Substitutions in a minibinder against a tick endonuclease-reverse transcriptase

The target is endonuclease-reverse transcriptase from Rhipicephalus zambeziensis, possibly just one domain of it.

Target sequence: MDGSLPLSLKRKVYNSCILPVLTYGAETWRLTERVQLKLRTTQRAMERKMIGVTLRDRKRAEWVMEQTGVKDIIVEIKRRNGHGPGT

Starting minibinder: PPPPTRAERRSERRLRDFEARIRSGVYRGLPPAIRRIMADEFAKLARSLREAIDEDERGERRRDRRARARFRGLRRLVDLIDEAAREAARDQ

Structure prediction before any mutation:
């Protein structure tokens, strides 16, 4: 009885319930580096819990994001603030 | 009065949508494993964001209309995050 959920369902829950919350403030207000780190830490923790990976498993953050299919919140913030290519 | 930007309109709509989702009970209806993860992580996030806002407010010490609107919006977001965490943790 592991209680595992399909990854596709976990991804839907993340995209509909969690990601909007993490982007609300970033779209409107400038965030300090400290606040950005807290958002990233929260996203990483939730991603690992979604796929049942802990820090003991020594999985890289890139591998975890590849499995969940969610985007890096800091990259999205920078993209929306016009930090991208600029052209 | 100056009209809000497109980004400001989007953010206000998303805050209203977030509040409506909480009131609909969607977070109470999530699978138990997801509810635990969300309740724990959102409570931690709300506390951490409140601390960061406190530091920013202490460093500024200014009270103009723009700063007041900014802090009001940030506090509303933090309050909603905390409320969502509480709804996910609610015992039934």
């Amino acid at each position: 009885m592991d209680g595992s959920l399909p990854l596709s369902l976990k991804r839907k829950v993340y995209n509909s319930c969690i990601l909007p919350v993490l982007t609300y403030g970033a779209e409107t207000w400038r965030l300090t580096e400290r606040v950005q780190l807290k958002l990233r830490t929260t996203q990483r923790a939730m991603e690992r819990k979604m796929i049942g990976v802990t820090l003991r498993d020594r999985k890289r953050a890139e591998w975890v994001m590849e499995q969940t299919g969610v985007k890096d919140i800091i990259v999205e913030i920078k993209r929306r603030n016009g930090h991208g290519p600029g052209t | 009065p100056p009209p809000p930007t497109r980004a400001e309109r989007r953010s206000e709509r998303r805050l209203r949508d977030f509040e409506a989702r909480i009131r609909s009970g969607v977070y109470r209806g999530l699978p138990p494993a997801i509810r635990r993860i969300m309740a724990d992580e959102f409570a931690k996030l709300a506390r951490s964001l409140r601390e960061a806002i406190d530091e920013d407010e202490r460093g500024e010490r200014r009270r103009d209309r723009r700063a007041r609107a900014r802090f009001r919006g940030l506090r509303r977001l933090v309050d909603l995050i905390d409320e969502a965490a509480r709804e996910a943790a609610r015992d039934q």

Every structure and outcome here is a computer prediction, not a laboratory measurement.

1. A7T + L15M changes the binder's first helix, where Ala7 grazes target Glu27 and Thr28, and Leu15 rests on target Tyr24. It seems from the prediction that this variant binds more strongly than the starting design, and it becomes the working design. Thr7 now packs against target Glu27, while Met15 only brushes target Tyr24 and Gly25. The larger threonine may fill a gap, but the two effects cannot be separated.

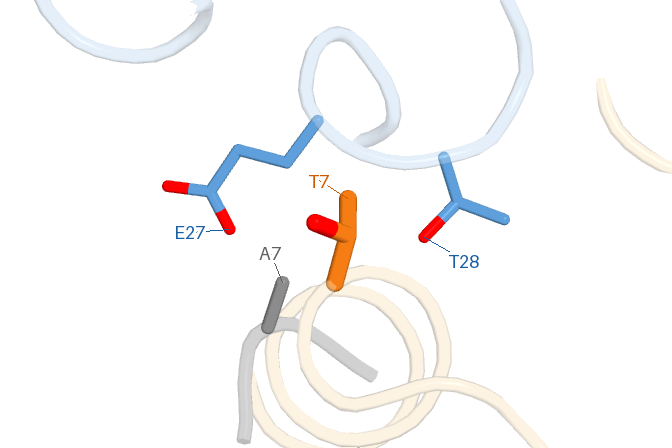
A7T beside target Glu27 and Thr28, with the old side chain gray, the new one orange and target residues blue. Only one of the repeated predictions is pictured each time, with dashes for its possible hydrogen bonds; the discussion ignores those that don't recur across predictions.

2. D17N + I37W replaces Asp17, which grazes target Tyr24, and Ile37, which lies in the second helix against target Met46 and Lys49. Predicted binding is about the same, so the working design stays. Asn17 makes no lasting contact, and Trp37 spreads over target Met1, Ile18, Met46 and Met50. However, binder Asp40 loses its salt bridge to target Lys49, and binder Phe42 leaves target Met46, so gains and losses may cancel.

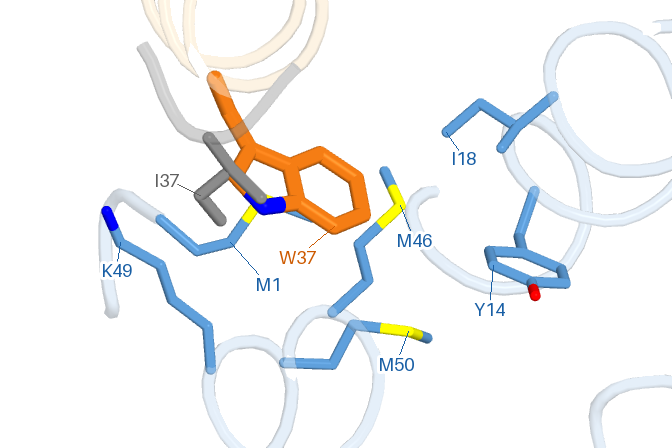
I37W with target Met1, Ile18, Met46, Lys49 and Met50.

3. E8D + P31N + K44Y + A52G alters Glu8, which has no stable contact, loop residue Pro31 on target Leu5, Lys44 near the like charge of target Lys49, and Ala52 on target Arg34. The variant shows poorer predicted binding and is dropped. Tyr44 reaches target Thr42, but Asn31 lets go of target Leu5, Gly52 only skims the surface, and Asp8 remains uninvolved. Lost nonpolar packing and a helix-loosening glycine plausibly outweigh removing the repulsion.

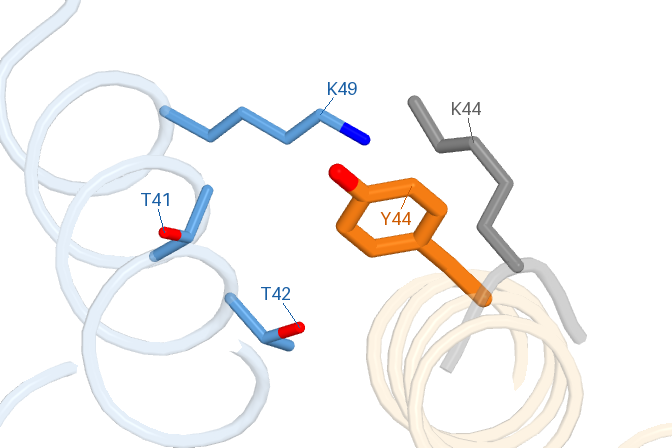
K44Y with target Thr41, Thr42 and Lys49.

4. In Y27R + I37V + E41V + A52R, the original loop residue Tyr27 hydrogen-bonds to the backbone of target Cys17 and packs on target Val21. Binder Ile37 and Glu41 both cover target Met46 and Lys49, Glu41 forming a salt bridge with the lysine, and binder Ala52 meets target Arg34. These substitutions greatly weaken predicted binding, and no reliable complex emerges. Charge is a reasonable suspect, since the variant removes an acid facing a lysine and sets an arginine opposite another.

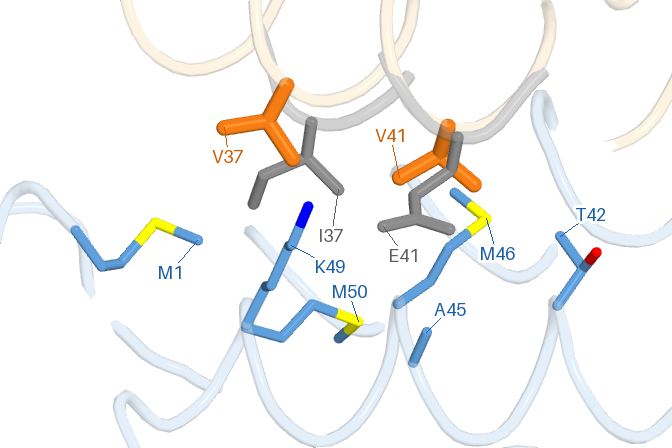
E41V and I37V laid onto the earlier design's pose, near target Met46 and Lys49.

5. I34Y + A84Q replaces second-helix Ile34, which touches target Lys10, and third-helix Ala84, which has no regular partner. This variant appears in the prediction to bind more strongly and becomes the working design. Tyr34 hydrogen-bonds to the backbone of target Lys10 and packs against that residue and target Val13 and Met50. Its ring and hydroxyl seem suited to a greasy patch with exposed backbone. Gln84 makes no consistent contact, though that does not rule out a contribution.

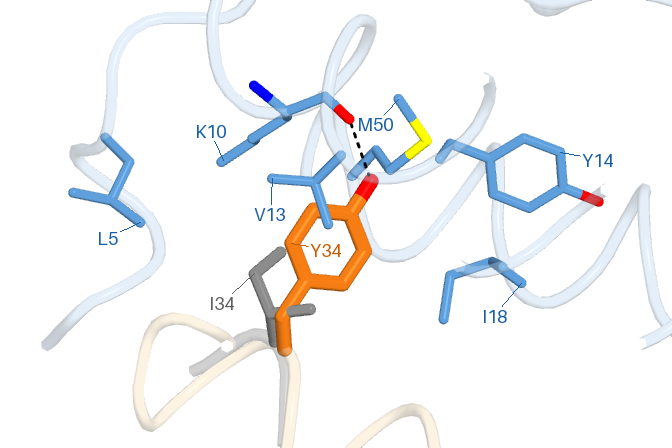
I34Y with target Leu5, Lys10, Val13 and Met50.

6. F18L + F42R + R63P + V78A removes first-helix Phe18 from target Pro20 and second-helix Phe42 from target Ile18, Val21, Leu22 and Met46. Binder Arg63 and Val78 have no steady target contacts. Predicted binding improves, and this is the new working design. Leu18 settles on target Val21, Arg42 lies along target Ile18 and Met46, and Pro63 and Ala78 stay clear. In the binder's loop, Tyr27 gains target Val13 and Ile18, and Leu30 gains target Leu5. Removing the rings may let that loop seat more closely, although no single substitution can be credited.

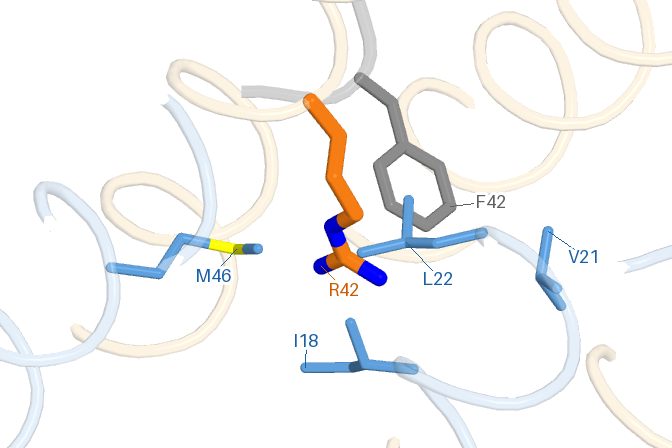
F42R with target Ile18, Val21, Leu22 and Met46.

7. M38I + E41L + R70N + L74S changes Met38, on target Met46 and Met50, and Glu41, on target Met46 and Lys49. In the binder's third helix, Arg70 hydrogen-bonds to the backbone of target Arg30, and Leu74 packs against target Leu31. The variant shows far poorer predicted binding, with no dependable pose, and is discarded. Disturbing both the methionine patch and the target's loop probably removes too much support at once.

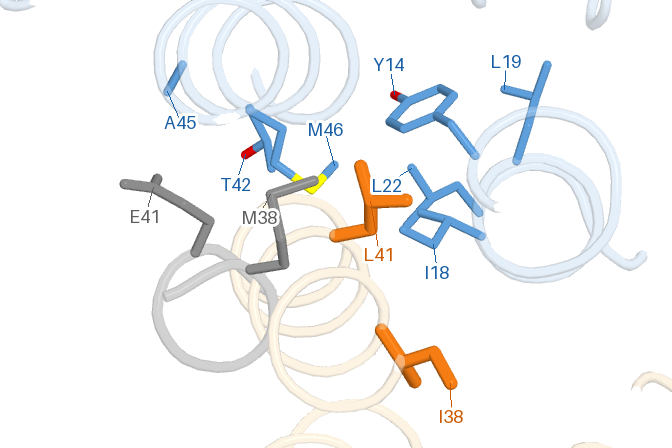
E41L and M38I laid onto the earlier design's pose, near target Ile18, Thr42 and Met46.

8. E41A + E55V removes two second-helix acids: Glu41, against target Met46 and Lys49, and Glu55, salt-bridged to target Arg34. The pair weakens predicted binding and is not kept. Ala41 retains only target Met46, and Val55 still touches target Arg34 but cannot pair with its charge. Binder Arg42 also leaves target Met46. This basic face of the target appears to prefer acidic partners.

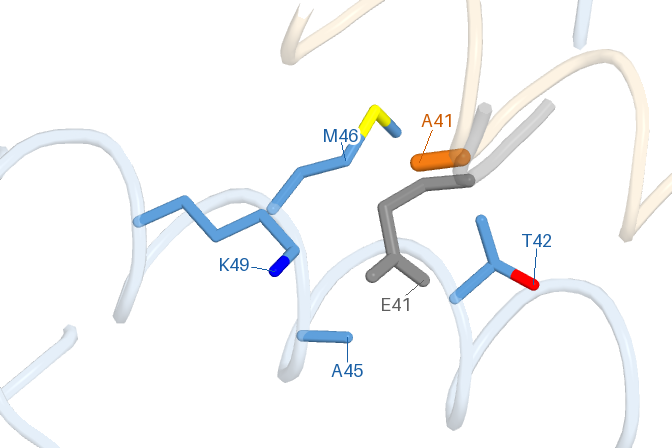
E41A with target Thr42, Ala45, Met46 and Lys49.

9. L18F + R42F + G73L + Q84A restores three starting residues and replaces Gly73, which grazes target Trp29. Binder Leu18 sits on target Val21, and binder Arg42 on target Ile18 and Met46. Binder Gln84 by now touches target Val21 and hydrogen-bonds to the backbone of target Cys17. It seems this variant binds far less strongly in the prediction, so it is set aside. The phenylalanines keep the same partners and Leu73 packs on target Trp29, but Ala84 loses contact. The pose shifts and binder Tyr27 and Leu30 shed contacts, suggesting that added bulk unseats their loop.

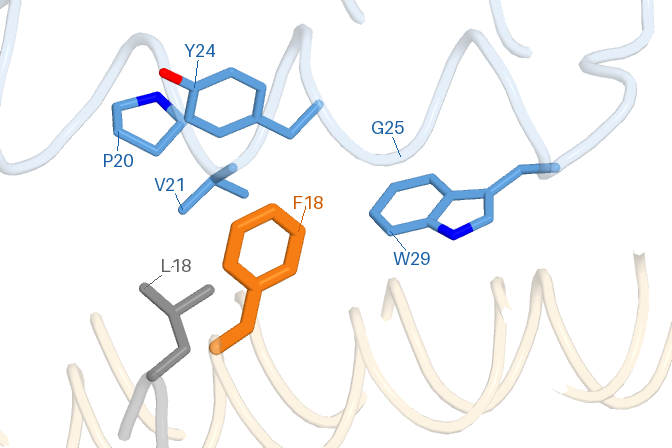
L18F with target Pro20, Val21 and Tyr24.

10. In Y34V + L45F + D56E + R70Y, the outgoing Tyr34 covers target Leu5, Lys10 and Met50, and Leu45 covers target Lys38, Leu39 and Thr42. Binder Asp56 hydrogen-bonds to target Thr32 and pairs with target Arg34, while binder Arg70 holds the backbone of target Arg30. Predicted binding falls sharply, leaving no credible complex. Valine probably underfills its site and phenylalanine may crowd its own, but the blame cannot be assigned.

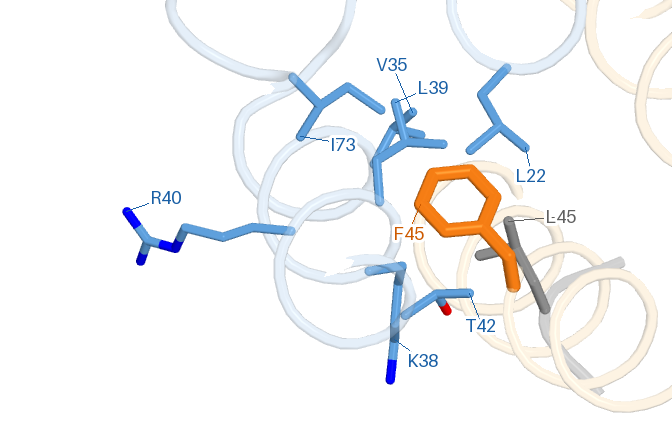
L45F laid onto the earlier design's pose, near target Lys38, Leu39 and Thr42.

11. R70Q + G73A alters Arg70, bonded to the backbone of target Arg30, and Gly73, which skims target Trp29. The variant shows much poorer predicted binding and is dropped. Gln70 keeps the hydrogen bond and adds target Trp29, while Ala73 makes no stable contact. Binder Leu74 moves from target Leu31 to Trp29, and binder Arg66 approaches the like charge of target Arg30. The third helix may sit less favorably, but these contacts hardly explain so large a loss.

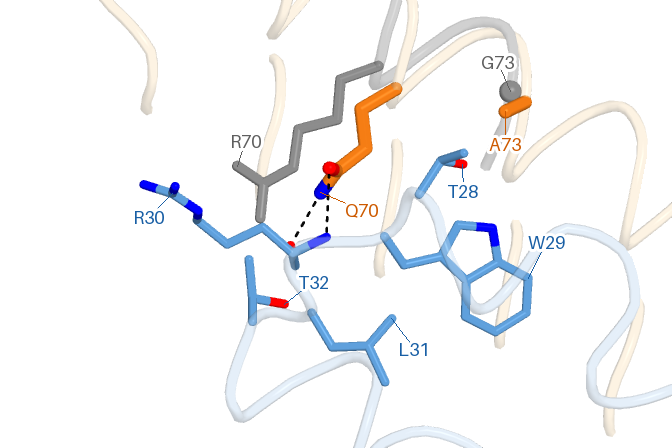
R70Q and G73A with target Trp29, Arg30 and Leu31.

12. L74Y + L80K replaces two third-helix leucines, Leu74 on target Leu31 and Leu80 on target Val21 and Tyr24. These substitutions greatly weaken predicted binding and are not kept. Tyr74 hydrogen-bonds to the backbone of target Arg30 and packs on target Thr32 and Val35, while binder Asp56 loses its packing on Thr32. Lys80 retains only target Tyr24. The ring may crowd the target's loop, and lysine is probably poor cover for a valine.

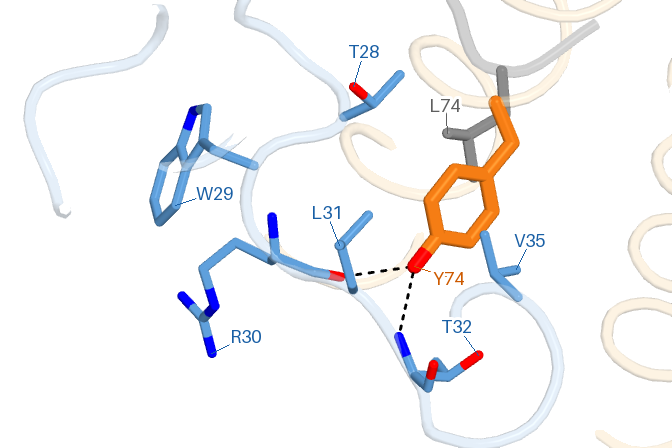
L74Y with target Arg30, Leu31, Thr32 and Val35.

13. R14F + M38Y exchanges first-helix Arg14, which just reaches target Tyr24, and Met38, which lies against target Met46 and Met50. The variant appears to bind far less strongly, with no convincing pose predicted, and the working design stands. Flexible methionine may fit where neither a rigid ring nor the branched isoleucine of variant 7 can, though losing Arg14 could matter as much.

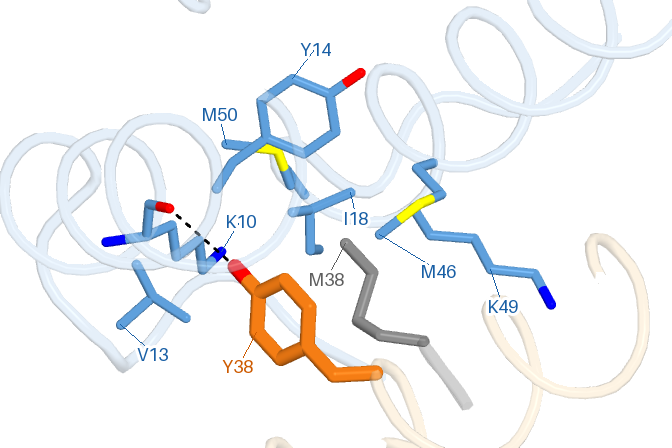
M38Y with target Tyr14, Ile18, Met46 and Met50.

14. M15L + E55R reverts Met15, in light contact with target Tyr24, and reverses the charge of Glu55, the salt-bridge partner of target Arg34. Predicted binding is much reduced, with no trustworthy complex, so neither is kept. The starting design docked with Leu15, which makes repulsion between binder Arg55 and target Arg34 the likelier cause.

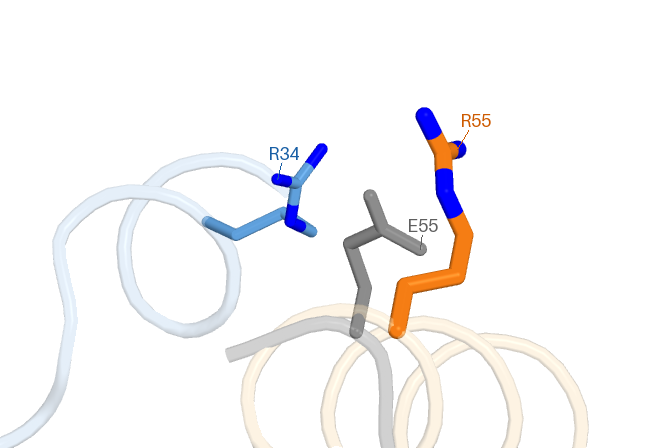
E55R with target Arg34.

15. R14L + Y27F replaces Arg14, at the edge of target Tyr24, and removes the hydroxyl from Tyr27, which spans target Val13, Cys17 and Ile18. The variant shows far poorer predicted binding and is discarded. Leu14 makes no lasting contact, Phe27 keeps only target Cys17, and binder Met38 leaves target Met50. The hydroxyl may help position the ring, but Arg14 was also lost in variant 13 and could matter more than its contacts suggest.

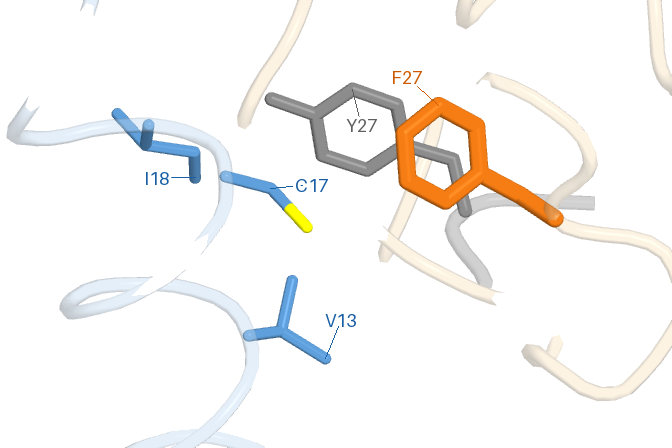
Y27F with target Val13, Cys17 and Ile18.

16. L18F + R70Y puts rings in place of Leu18, on target Val21, and Arg70, bonded to the backbone of target Arg30. The pair greatly weakens predicted binding and is dropped. Phe18 moves to target Ser16 and Pro20, while Tyr70 loses the hydrogen bond and only brushes target Trp29, Thr32 and Val35. Binder Asp56 also loses its hydrogen bond to target Thr32. Neither ring seems to fit the existing arrangement.

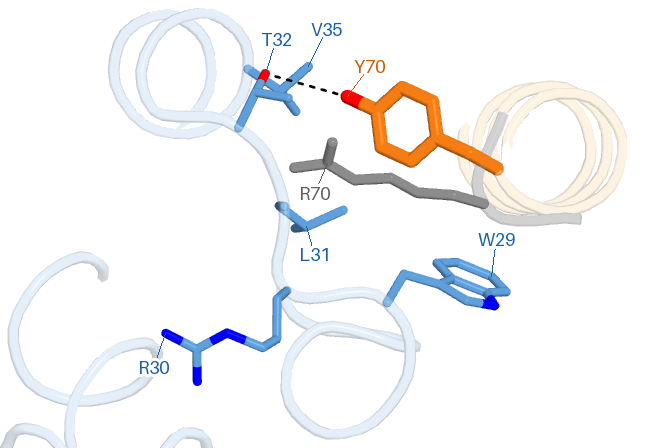
R70Y with target Trp29, Arg30, Thr32 and Val35.

17. Y34R + R42K changes Tyr34, against target Leu5, Lys10 and Met50, and Arg42, against target Ile18 and Met46. It seems the variant binds far less strongly, with no reliable pose predicted, and it is set aside. Binder Arg34 would bring positive charge beside target Lys10, and lysine may lack the flat end with which arginine can cover nonpolar surface.

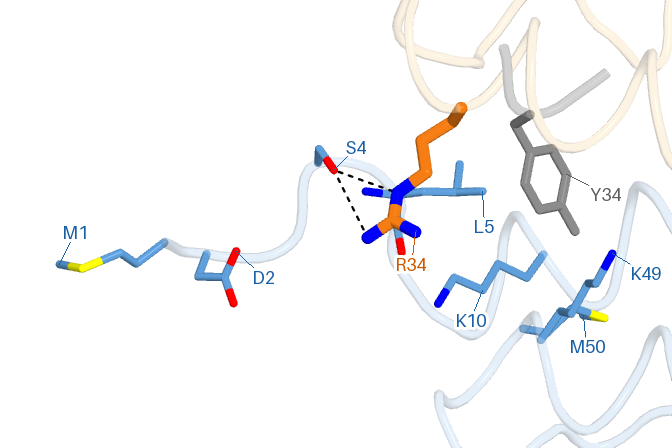
Y34R with target Leu5, Lys10, Lys49 and Met50.

18. R14K + I22E + E41K + I53G alters Arg14, which grazes target Tyr24, Ile22 on target Val21, Glu41 on target Met46 and Lys49, and Ile53, which grazes target Val35. Predicted binding drops steeply, with no settled pose, and the working design stays. An acid against a valine, a lysine facing a lysine and a glycine within a helix could each contribute.

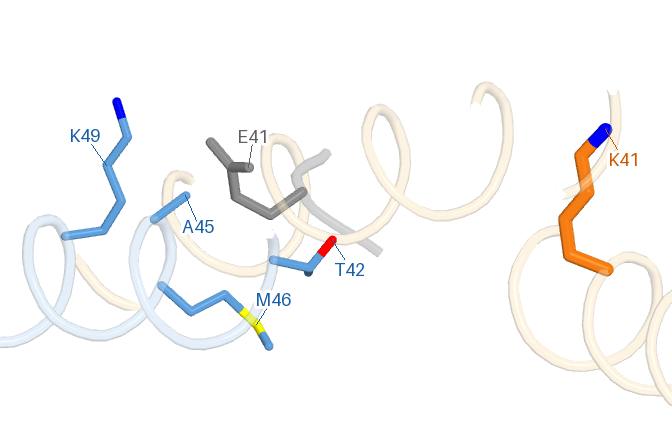
E41K laid onto the earlier design's pose, near target Met46 and Lys49.

19. L18M + L45E replaces Leu18, on target Val21, and Leu45, among target Lys38, Leu39 and Thr42. The variant shows much poorer predicted binding, without a dependable complex, and is discarded. Despite the nearby lysine, position 45 probably needs nonpolar packing, and burying a carboxylate there would be costly. The methionine's share is unknown.

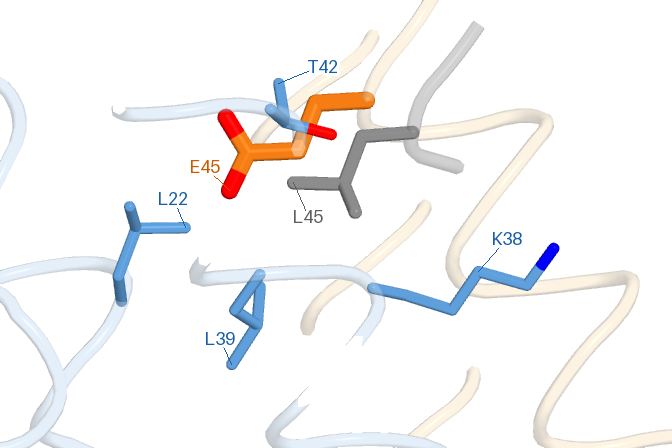
L45E with target Leu22, Lys38, Leu39 and Thr42.

The best design is variant 6, carrying A7T + L15M + F18L + I34Y + F42R + R63P + V78A + A84Q. Its interface is confidently modelled, and its predicted binding is far better than the starting design's.

Final minibinder: PPPPTRTERRSERRMRDLEARIRSGVYRGLPPAYRRIMADERAKLARSLREAIDEDERGERRPDRRARARFRGLRRLADLIDEQAREAARDQ

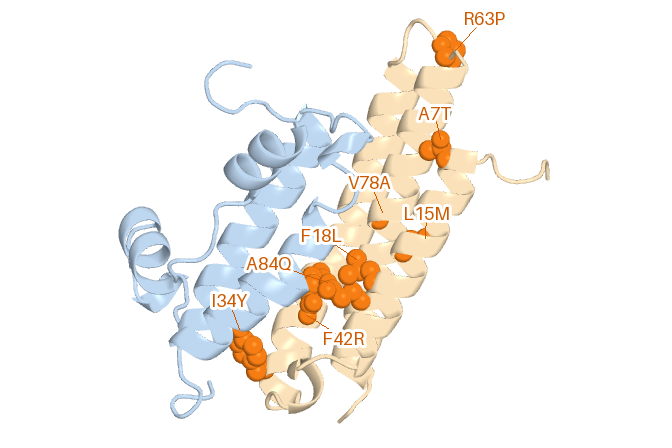
The final complex, with the target pale blue, the binder pale orange and side chains that differ from the start as orange spheres.

Since substitutions always came in groups, individual preferences remain inferences. The predictions favor closely fitted cover for the target's nonpolar surface. That means binder Leu18, Ile22 and Leu80 around target Val21, and tyrosines at binder positions 27 and 34 over the patch formed by target Leu5, Val13, Ile18 and Met50. Binder Met38 and the long Arg42 lie against target Met46, with binder Leu45 on target Leu39 and binder Leu74 on target Leu31.

Around this core, the predictions favor acids facing the target's bases: binder Glu41 by target Lys49, and binder Glu55 and Asp56 by target Arg34. Binder Arg70 and Gln84 hydrogen-bond to the backbone at target Arg30 and Cys17, and binder Arg14 seems worth retaining. They disfavor positive charge at binder positions 34, 41 and 55, charges at 22, 45 and 80, and aromatic rings at 18, 38, 42, 45, 70 and 74.